# A two-helix minibinder against a putative transcriptional regulator from Fructilactobacillus fructivorans

A histidine stands at the border of this site, where leucines and isoleucines give way to more polar side chains. It belongs to our target, a putative transcriptional regulator from Fructilactobacillus fructivorans, possibly just one domain of the protein. The binder is a 63-residue minibinder with two helices.

Target sequence: MENENDHDVADLNGRLGKIIEKNNISVGIGDISKCSGIPQSKIRYWEQRGYISSLPVQKNQNKRYSIHTLITVLLIKSYLESGFTLVTAVKKAERHEKISQVFKKLILDRVKYVKTRDGNYCINMGALSDDPSKSVVIQIIDGDTKIKLMDTKKTLPN

Starting binder: MSDIDFDDIIELLKKGIIEVDGIIKVFKAMIERGDSNTEELEKAIALLKELKATLEEMKEKLQ

Predicted structure:
């Protein structure tokens, strides 16, 4: 891939994910509580209700939580601060996470490459499912975004 | 399932910034108390700050 932008959000997120996974980074209930301002007893209650989950641990080990669980707690807190009930806040956190995964999948599956030519941008979204001879290309020219169909053979990377 | 519009996209960006800020705070606390992986946590914080700046820029452009 000829994308040379260091500010690509998907690249930043991927590099972050690799650091977390490679180092088995997890957090304790105290970390979540201090960060979120949610008392530990409420965090335990949310886990009991199935709104969040801890990581598998050996029998006599303290519970650990994923970074994803920290995110879920922060989302629930944010919706509670907006005035929603706990049950509604949990549902809204779930919806946010699902919508976020849909956009992540869209970018990973469809954004094949981004090219810059003469100060303009060309984003290849890949071939049509029902007519692979044509590809969807997004062009950003002077800040104007256009969606075009182009012959797939002509959209190959330089 | 409800429609998604610009307000939903702005909401996604706002929540993303809150999430990134929360992770930064936790990683800083882990470094301060001397948890293992200090060097890797510092790398992660640098990436998170870059991501936060990008999310804030995107949110400002849509408002």
């Amino acid at each position: 891939m000829e994308n040379e932008n260091d500010h690509d959000v998907a690249d930043l997120n991927g590099r972050l994910g690799k650091i977390i996974e490679k180092n088995n980074i997890s957090v304790g209930i105290g970390d979540i509580s201090k960060c979120s301002g949610i008392p530990q007893s409420k965090i335990r209650y949310w886990e009991q209700r199935g709104y969040i989950s801890s990581l598998p641990v050996q029998k006599n080990q303290n519970k650990r939580y994923s970074i994803h669980t920290l995110i879920t707690v922060l989302l629930i807190k944010s919706y509670l601060e907006s005035g929603f009930t706990l049950v509604t806040a949990v549902k809204k956190a779930e919806r946010h996470e699902k919508i976020s995964q849909v956009f992540k999948k869209l970018i990973l599956d469809r954004v094949k490459y981004v090219k810059t030519r003469d100060g303009n941008y060309c984003i290849n979204m890949g071939a049509l499912s029902d007519d692979p001879s044509k590809s969807v290309v997004i062009q950003i020219i002077d800040g104007d975004t256009k969606i075009k169909l182009m012959d797939t053979k002509k959209t190959l990377p330089n | 399932m409800s429609d998604i519009d610009f307000d939903d996209i702005i909401e996604l960006l706002k929540k993303g910034i809150i999430e990134v800020d929360g992770i930064i705070k936790v990683f800083k606390a882990m470094i301060e108390r001397g948890d293992s992986n200090t060097e890797e946590l510092e790398k992660a914080i640098a990436l998170l700050k870059e991501l936060k700046a990008t999310l804030e820029e995107m949110k400002e452009k849509l408002q």

All the structures and outcomes here are model predictions, and none has been checked by experiment. Each step makes several replacements in the binder and is compared with the parent sequence, the best design up to that point.

## The hydrophobic patch around target Ile25 and Ile67

Step 1 is I18W/F27R/L41M. Binder Ile18 grazes target Leu74 and Ser78, Phe27 rests on target Ile20, Ile25 and Ile67, and Leu41 shares that Ile25. The combination appears to impair predicted binding severely, leaving no reliable complex to inspect. Burying an arginine's charge among isoleucines is the likeliest cost, though the other replacements may contribute.

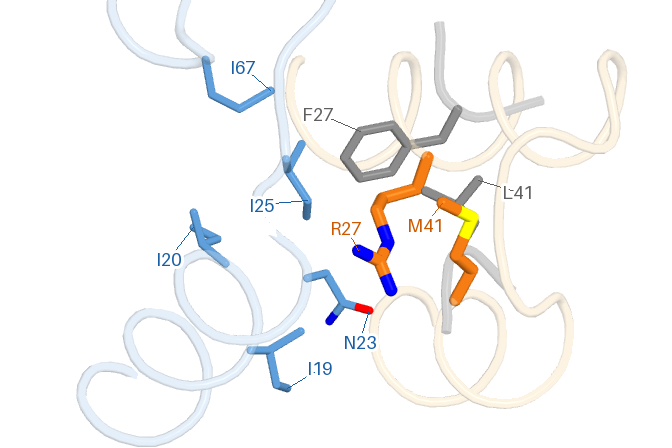
F27R and L41M near target Ile20, Ile25 and Ile67, with old side chains gray, new ones orange and target residues blue. Only one of the repeated predictions is pictured each time, with dashes for its possible hydrogen bonds; some don't hold up in repeat predictions, and the text doesn't count them.

Step 2, E11Y/F27W/M30W, changes Phe27 again, along with Glu11, which brushes target Tyr79, and Met30, which skims target Ile25, Ser26 and Val27. The computed effect on binding, judged against the parent sequence, is a large reduction. No placement is convincing; two tryptophans a helical turn apart may simply need too much room.

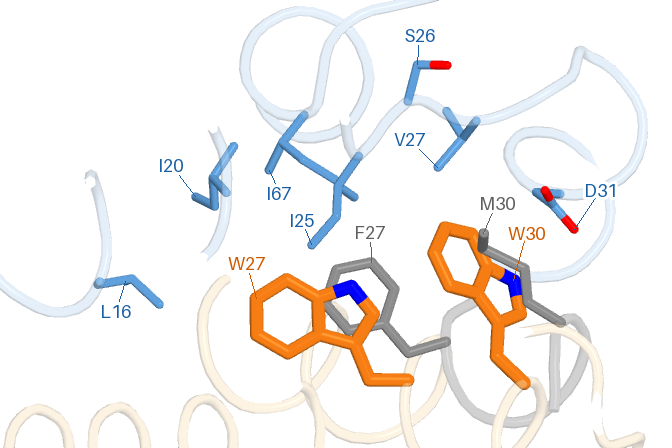
M30W and F27W beside target Ile20, Ile25, Ser26, Val27 and Ile67.

Step 3 is V26S/F27L/L51D. Besides Phe27 on its isoleucines, it involves Val26, nestled against target Val27, Asp31, Cys35 and Leu70, and Leu51, on target Val9. What it produces in the model is much weaker binding, without a settled pose. Each replacement gives up nonpolar surface, so the loss could well be cumulative.

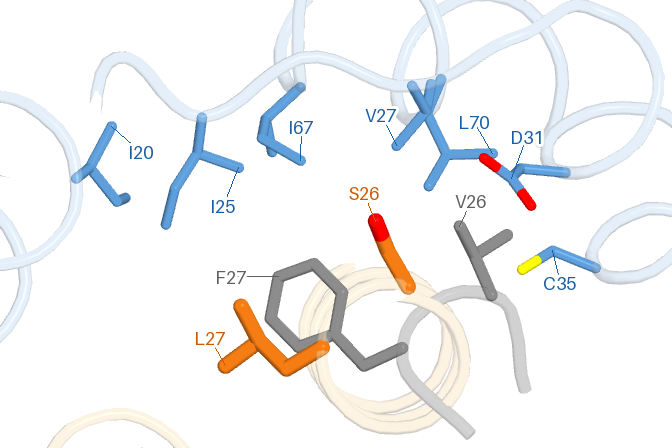
V26S and F27L with target Ile20, Ile25, Val27, Cys35, Ile67 and Leu70.

## The first helix along target Leu74, Leu75 and His96

Step 4 is K15F/I18H/E40L. Binder Lys15 lies across target Leu75, Tyr79 and His96 and hydrogen-bonds to target Ser78. Ile18 sits lightly beside target Leu74, and Glu40 meets target Asn23. This form is predicted to perform far worse than the parent sequence and cannot be placed reliably. Phenylalanine cannot supply the lysine's hydrogen bond, which is one plausible cause.

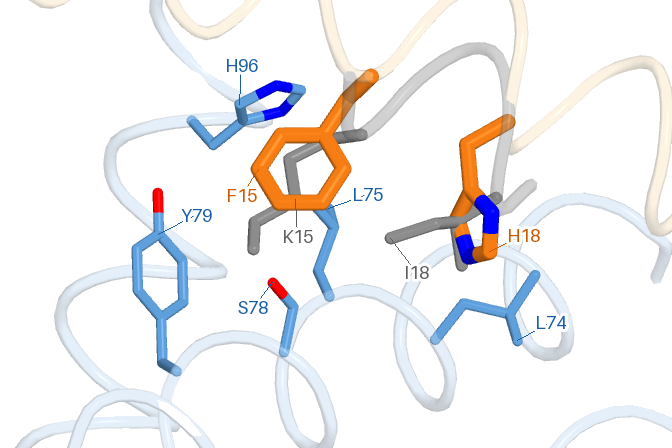
K15F and I18H facing target Leu74, Leu75, Ser78, Tyr79 and His96.

In step 5, G22K/R33L/L51F, the binder's Gly22 lies just off target Cys35, Leu70 and Leu74, Arg33 forms a salt bridge with target Asp31, and Leu51 covers target Val9. The variant loses much of its predicted affinity, and its position becomes uncertain. I suspect both the missing salt bridge and the long, charged side chain pushed into a glycine's space.

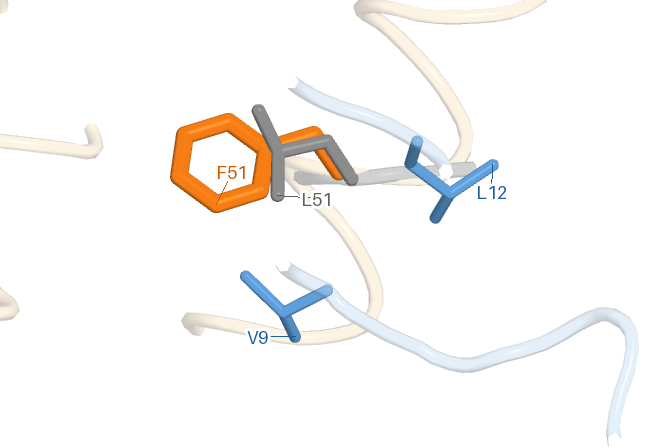
L51F near target Val9 and Leu12, with the variant laid onto the earlier design's pose.

Step 6, E11D/F27Y/E50R, alters Glu11 near target Tyr79, Phe27 on the isoleucine patch and Glu50 against target Leu12. Predicted binding afterwards is sharply reduced, with no trustworthy pose. Tyrosine adds just a hydroxyl, but isoleucine side chains offer it no partner. The charge reversal at position 50 could matter too.

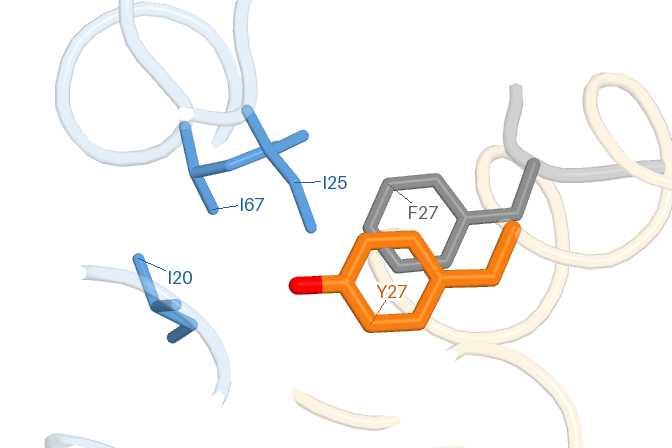
F27Y against target Ile20, Ile25 and Ile67.

Step 7 is I18S/F27Y/E40D, so the same tyrosine comes with shorter side chains in place of Ile18, near target Leu74, and Glu40, on target Asn23. This set appears to impair modelled binding badly, again yielding no dependable complex. Recurring with different companions makes the tyrosine more suspect, without isolating it.

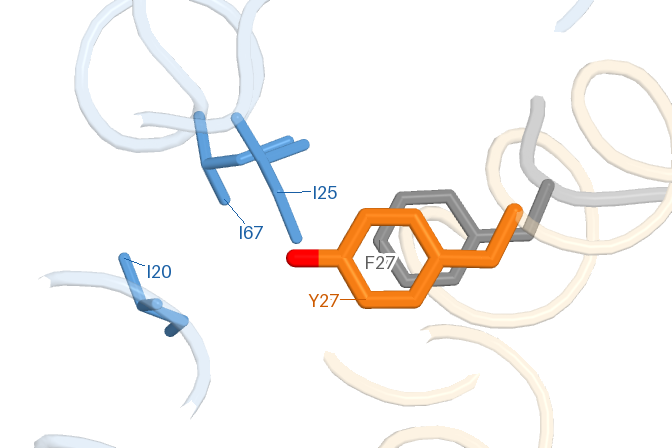
F27Y among target Ile20, Ile25 and Ile67.

Step 8 is E19W/F27W/L48Y. Binder Glu19 leans on target Ile71 and Leu75 and hydrogen-bonds to target His96, Phe27 occupies its usual patch, and Leu48 touches target Leu16. The predicted effect on binding is a steep reduction. There is no credible pose to read, but three bulkier side chains might hold the helices away from the target.

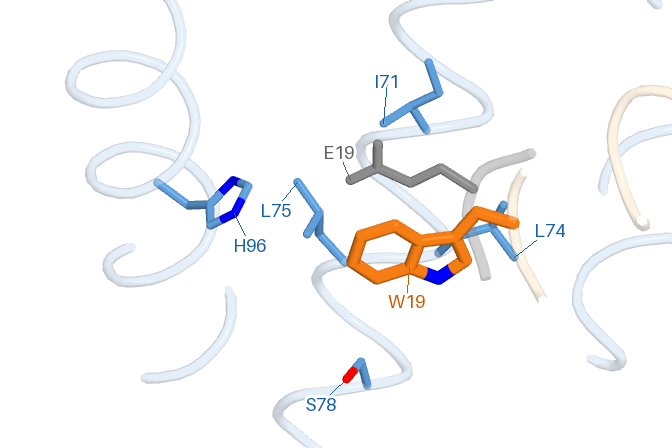
E19W beside target Ile71, Leu74, Leu75, Ser78 and His96.

## The second helix along target Val9 to Ile19

Step 9, I18L/L47F/L48A, takes Ile18, in marginal contact with target Leu74 and Ser78, together with Leu47 on target Arg15 and Leu48 on target Leu16. What this produces is tighter predicted binding, and the variant becomes the parent sequence.

Leu18 now sits properly against target Leu74, Phe47 spans target Arg15 and Ile19, and Ala48 still reaches target Leu16. Binder Leu51 picks up target Asn13, while Ile23 leaves target Ile71 and Val26 leaves target Asp31. Leucine's different branching and the smaller alanine may let the helices settle more closely, but their shares cannot be separated.

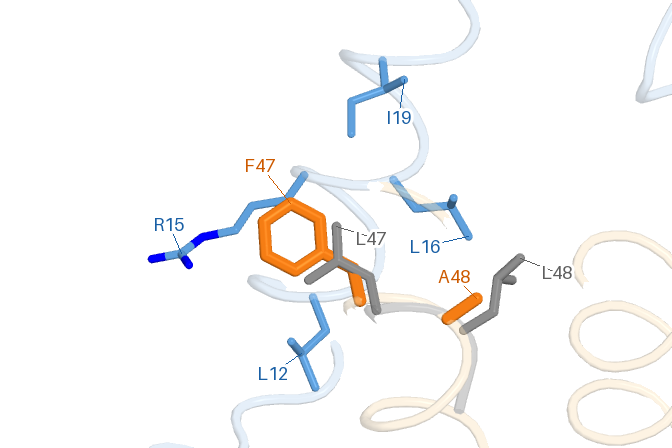
L47F and L48A opposite target Leu12, Arg15, Leu16 and Ile19.

Step 10 is N37K/F47L/L51K. The binder's loop residue Asn37 touches target Asn23, Phe47 covers target Arg15 and Ile19, and Leu51 meets target Val9, Leu12 and Asn13. The variant is predicted to perform about on a par with the parent sequence, which stays in place.

Lys37 keeps the asparagine's contact, and Leu47 lets go of target Ile19. Lys51 preserves the leucine's packing and adds a hydrogen bond to target Asn13, presumably because its aliphatic stem can stand in for leucine while its tip stays exposed.

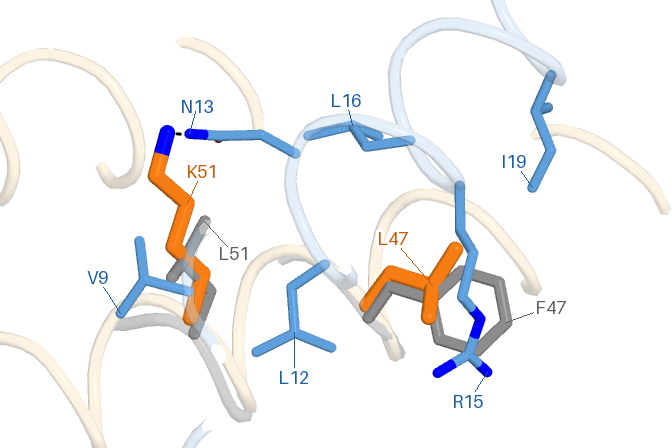
L51K and F47L along target Val9, Leu12, Asn13, Arg15 and Ile19.

Step 11 is E19L/M30Q/T54I. Glu19 is the binder's hydrogen-bond partner for target His96, Met30 now rests on target Ile25, and Thr54 touches target Val9. The variant roughly keeps its predicted affinity and is not carried forward.

Leu19 gives up the hydrogen bond but lies on target Ile71, Leu74 and Leu75. Gln30 hydrogen-bonds to target Asp31 and the backbone of target Ser26, while Ile54 only brushes target Leu12. The binder's N-terminal loop also engages target Arg95 and Ile99. Gains and losses may be cancelling.

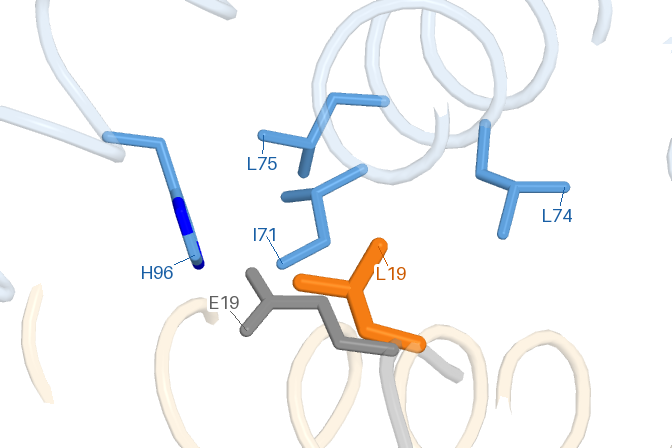
E19L with target Ile71, Leu74, Leu75 and His96.

Step 12 is A44E/E50K/L55M. Binder Ala44 faces target Ile19, Glu50 touches target Leu12 and hydrogen-bonds to target His7, and Leu55 lies on target Val9. Predicted binding is greatly reduced, and the model finds no firm arrangement. Glutamate probably fits poorly in an alanine's space against isoleucine, and a lysine at 50 could be unwelcome near target Arg15.

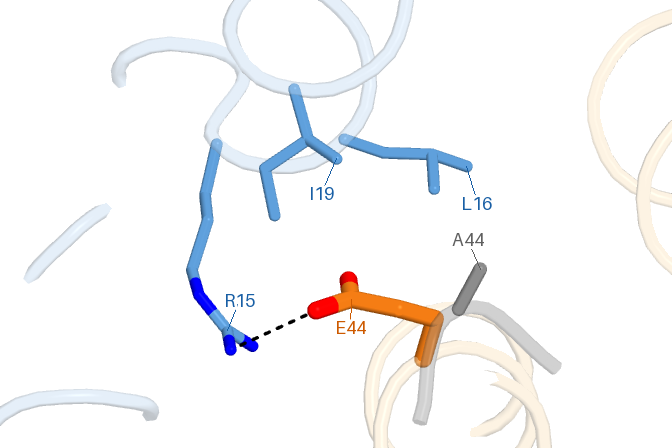
A44E near target Arg15, Leu16 and Ile19.

## The flanks, from target Phe103 to Asn23

Step 13 is L12F/K15R/K43R. Binder Leu12 touches target Phe103, Lys15 bonds to target Ser78 while lying on target Leu75, Tyr79 and His96, and Lys43 just reaches target Ile19. The set appears to impair predicted binding, and the parent sequence stands.

Phe12 spreads over target His96, Ile99, Ser100 and Phe103, Arg15 reproduces the lysine's contacts, and Arg43 settles on target Ile19. These contacts do not explain the decline.

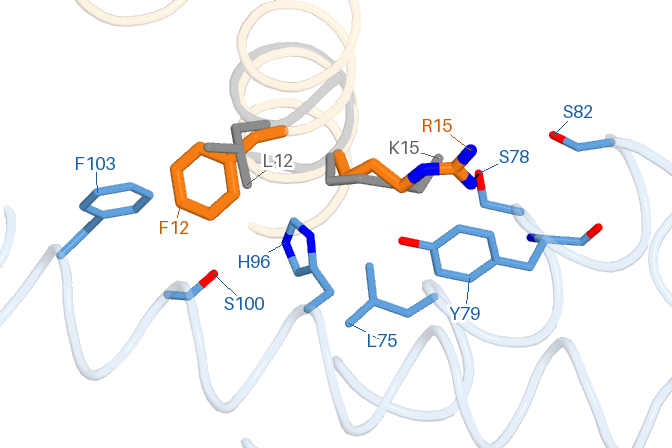
K15R and L12F facing target Leu75, Ser78, Tyr79, His96, Ser100 and Phe103.

Step 14, F27I/E40L/K61T, changes Phe27 on the target's isoleucines, Glu40 on target Asn23 and Lys61, which grazes target Tyr121. The computed effect on binding is a large reduction, with no secure pose. Isoleucine is nonpolar, but may fail to fill the space of a flat ring. E40L, also present in step 4, remains another candidate.

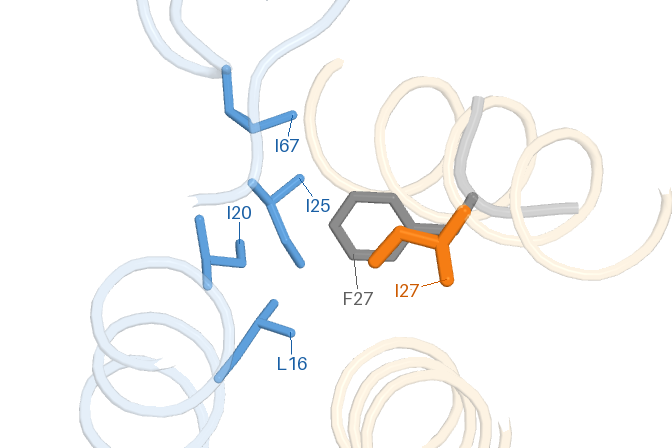
F27I among target Leu16, Ile20, Ile25 and Ile67.

Step 15 is L18Q/E40D/F47P. Binder Leu18 lies on target Leu74, Glu40 on target Asn23, and Phe47 on target Arg15 and Ile19. The result is far weaker predicted binding and no reliable complex. A proline in mid-helix removes a backbone hydrogen bond and probably distorts the second helix, while glutamine is a poor match for the target's leucine.

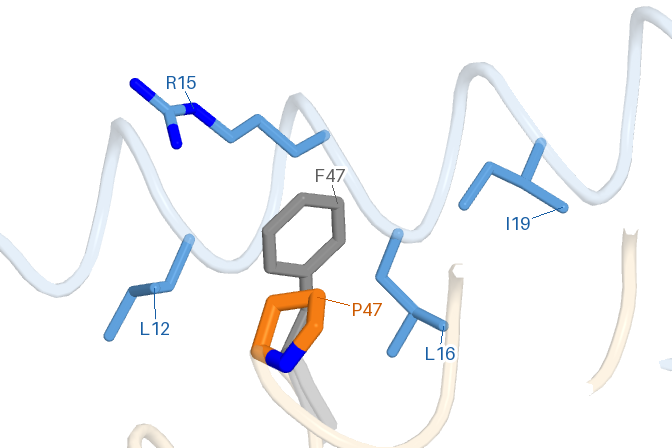
F47P by target Leu12, Arg15, Leu16 and Ile19, with the variant laid onto the earlier design's pose.

Step 16 is I4M/G16E/F47L. Binder Ile4 hardly reaches target Arg95, Gly16 has no consistent partner, and Phe47 covers target Arg15 and Ile19. This form is predicted to perform better than the parent sequence and replaces it.

Glu16 hydrogen-bonds to target His96 and Ser100, and lies against target Lys104 in a salt bridge. Met4 finds target Ile99, binder Ile9 finds target Phe103, and the restored Leu47 keeps only target Arg15. The glutamate is the most persuasive explanation, since it reaches a polar cluster and favors a helix more than glycine does, though it is never tried alone.

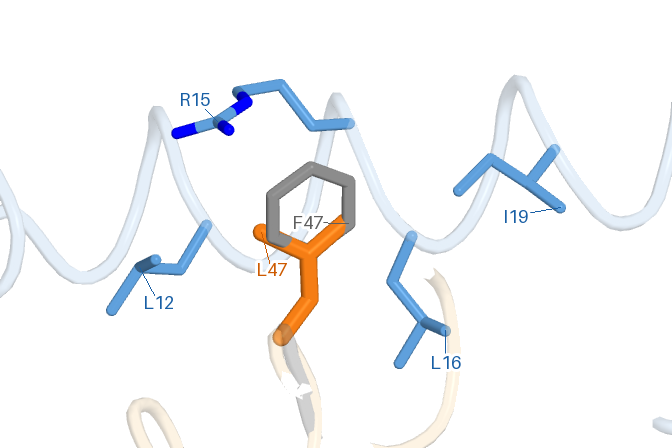
F47L near target Leu12, Arg15, Leu16 and Ile19, with the old binder laid onto the new pose.

Step 17 is L12F/M30Q/T54I. In this parent sequence, Leu12 touches target His96 and Ser100, Met30 rests on target Ile25, and Thr54 meets target His7 and Val9. The variant gains predicted affinity and is kept.

Phe12 adds target Phe103, Gln30 bonds to target Asp31 and the Ser26 backbone, and Ile54 sits on target Val9. Binder Asp5 forms a salt bridge with target Arg95, and Phe6 covers target Ile99 and Phe103. Ile9 loses that phenylalanine, and Glu16 stops packing on target Lys104 but keeps the salt bridge. All these replacements appeared in steps 11 or 13 without a net gain, so their value seems to depend on the surrounding sequence.

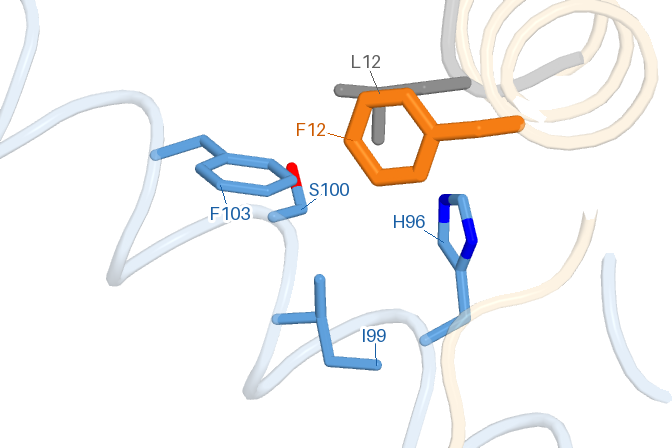
L12F against target His96, Ile99, Ser100 and Phe103.

## The whole interface

The best design is that of step 17, carrying I4M/L12F/G16E/I18L/M30Q/L48A/T54I. It is predicted to bind far better than the starting binder, with a confidently modelled interface.

Final binder: MSDMDFDDIIEFLKKEILEVDGIIKVFKAQIERGDSNTEELEKAIALAKELKAILEEMKEKLQ

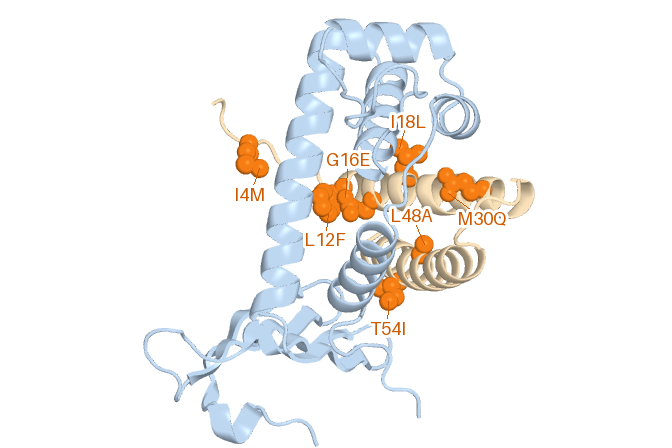
The final complex, with the target pale blue, the binder pale orange and side chains that differ from the start as orange spheres.

The predictions favor a nonpolar center: binder Phe27 on target Ile20, Ile25 and Ile67, flanked by Ile23, Val26 and Leu41, with Leu18 on target Leu74. Every variant lacking Phe27 fares far worse, although each carries other replacements too.

Around that center they favor matched polar groups. Binder Lys15 bonds to target Ser78, Glu16 serves target His96, Ser100 and Lys104, Gln30 and Arg33 share target Asp31, and Asp5 pairs with target Arg95. Binder Phe6 and Phe12 provide aromatic cover for target Phe103. Position 19 can apparently be glutamate or leucine.

On the second helix, the predictions favor alanine at 44 and 48, leucine or phenylalanine at 47, leucine or lysine at 51, and glutamate at 40 and 50. They argue against charge or hydroxyls facing the target's isoleucine patch, polar residues at 18, large side chains crowded into the center, and proline within the helix.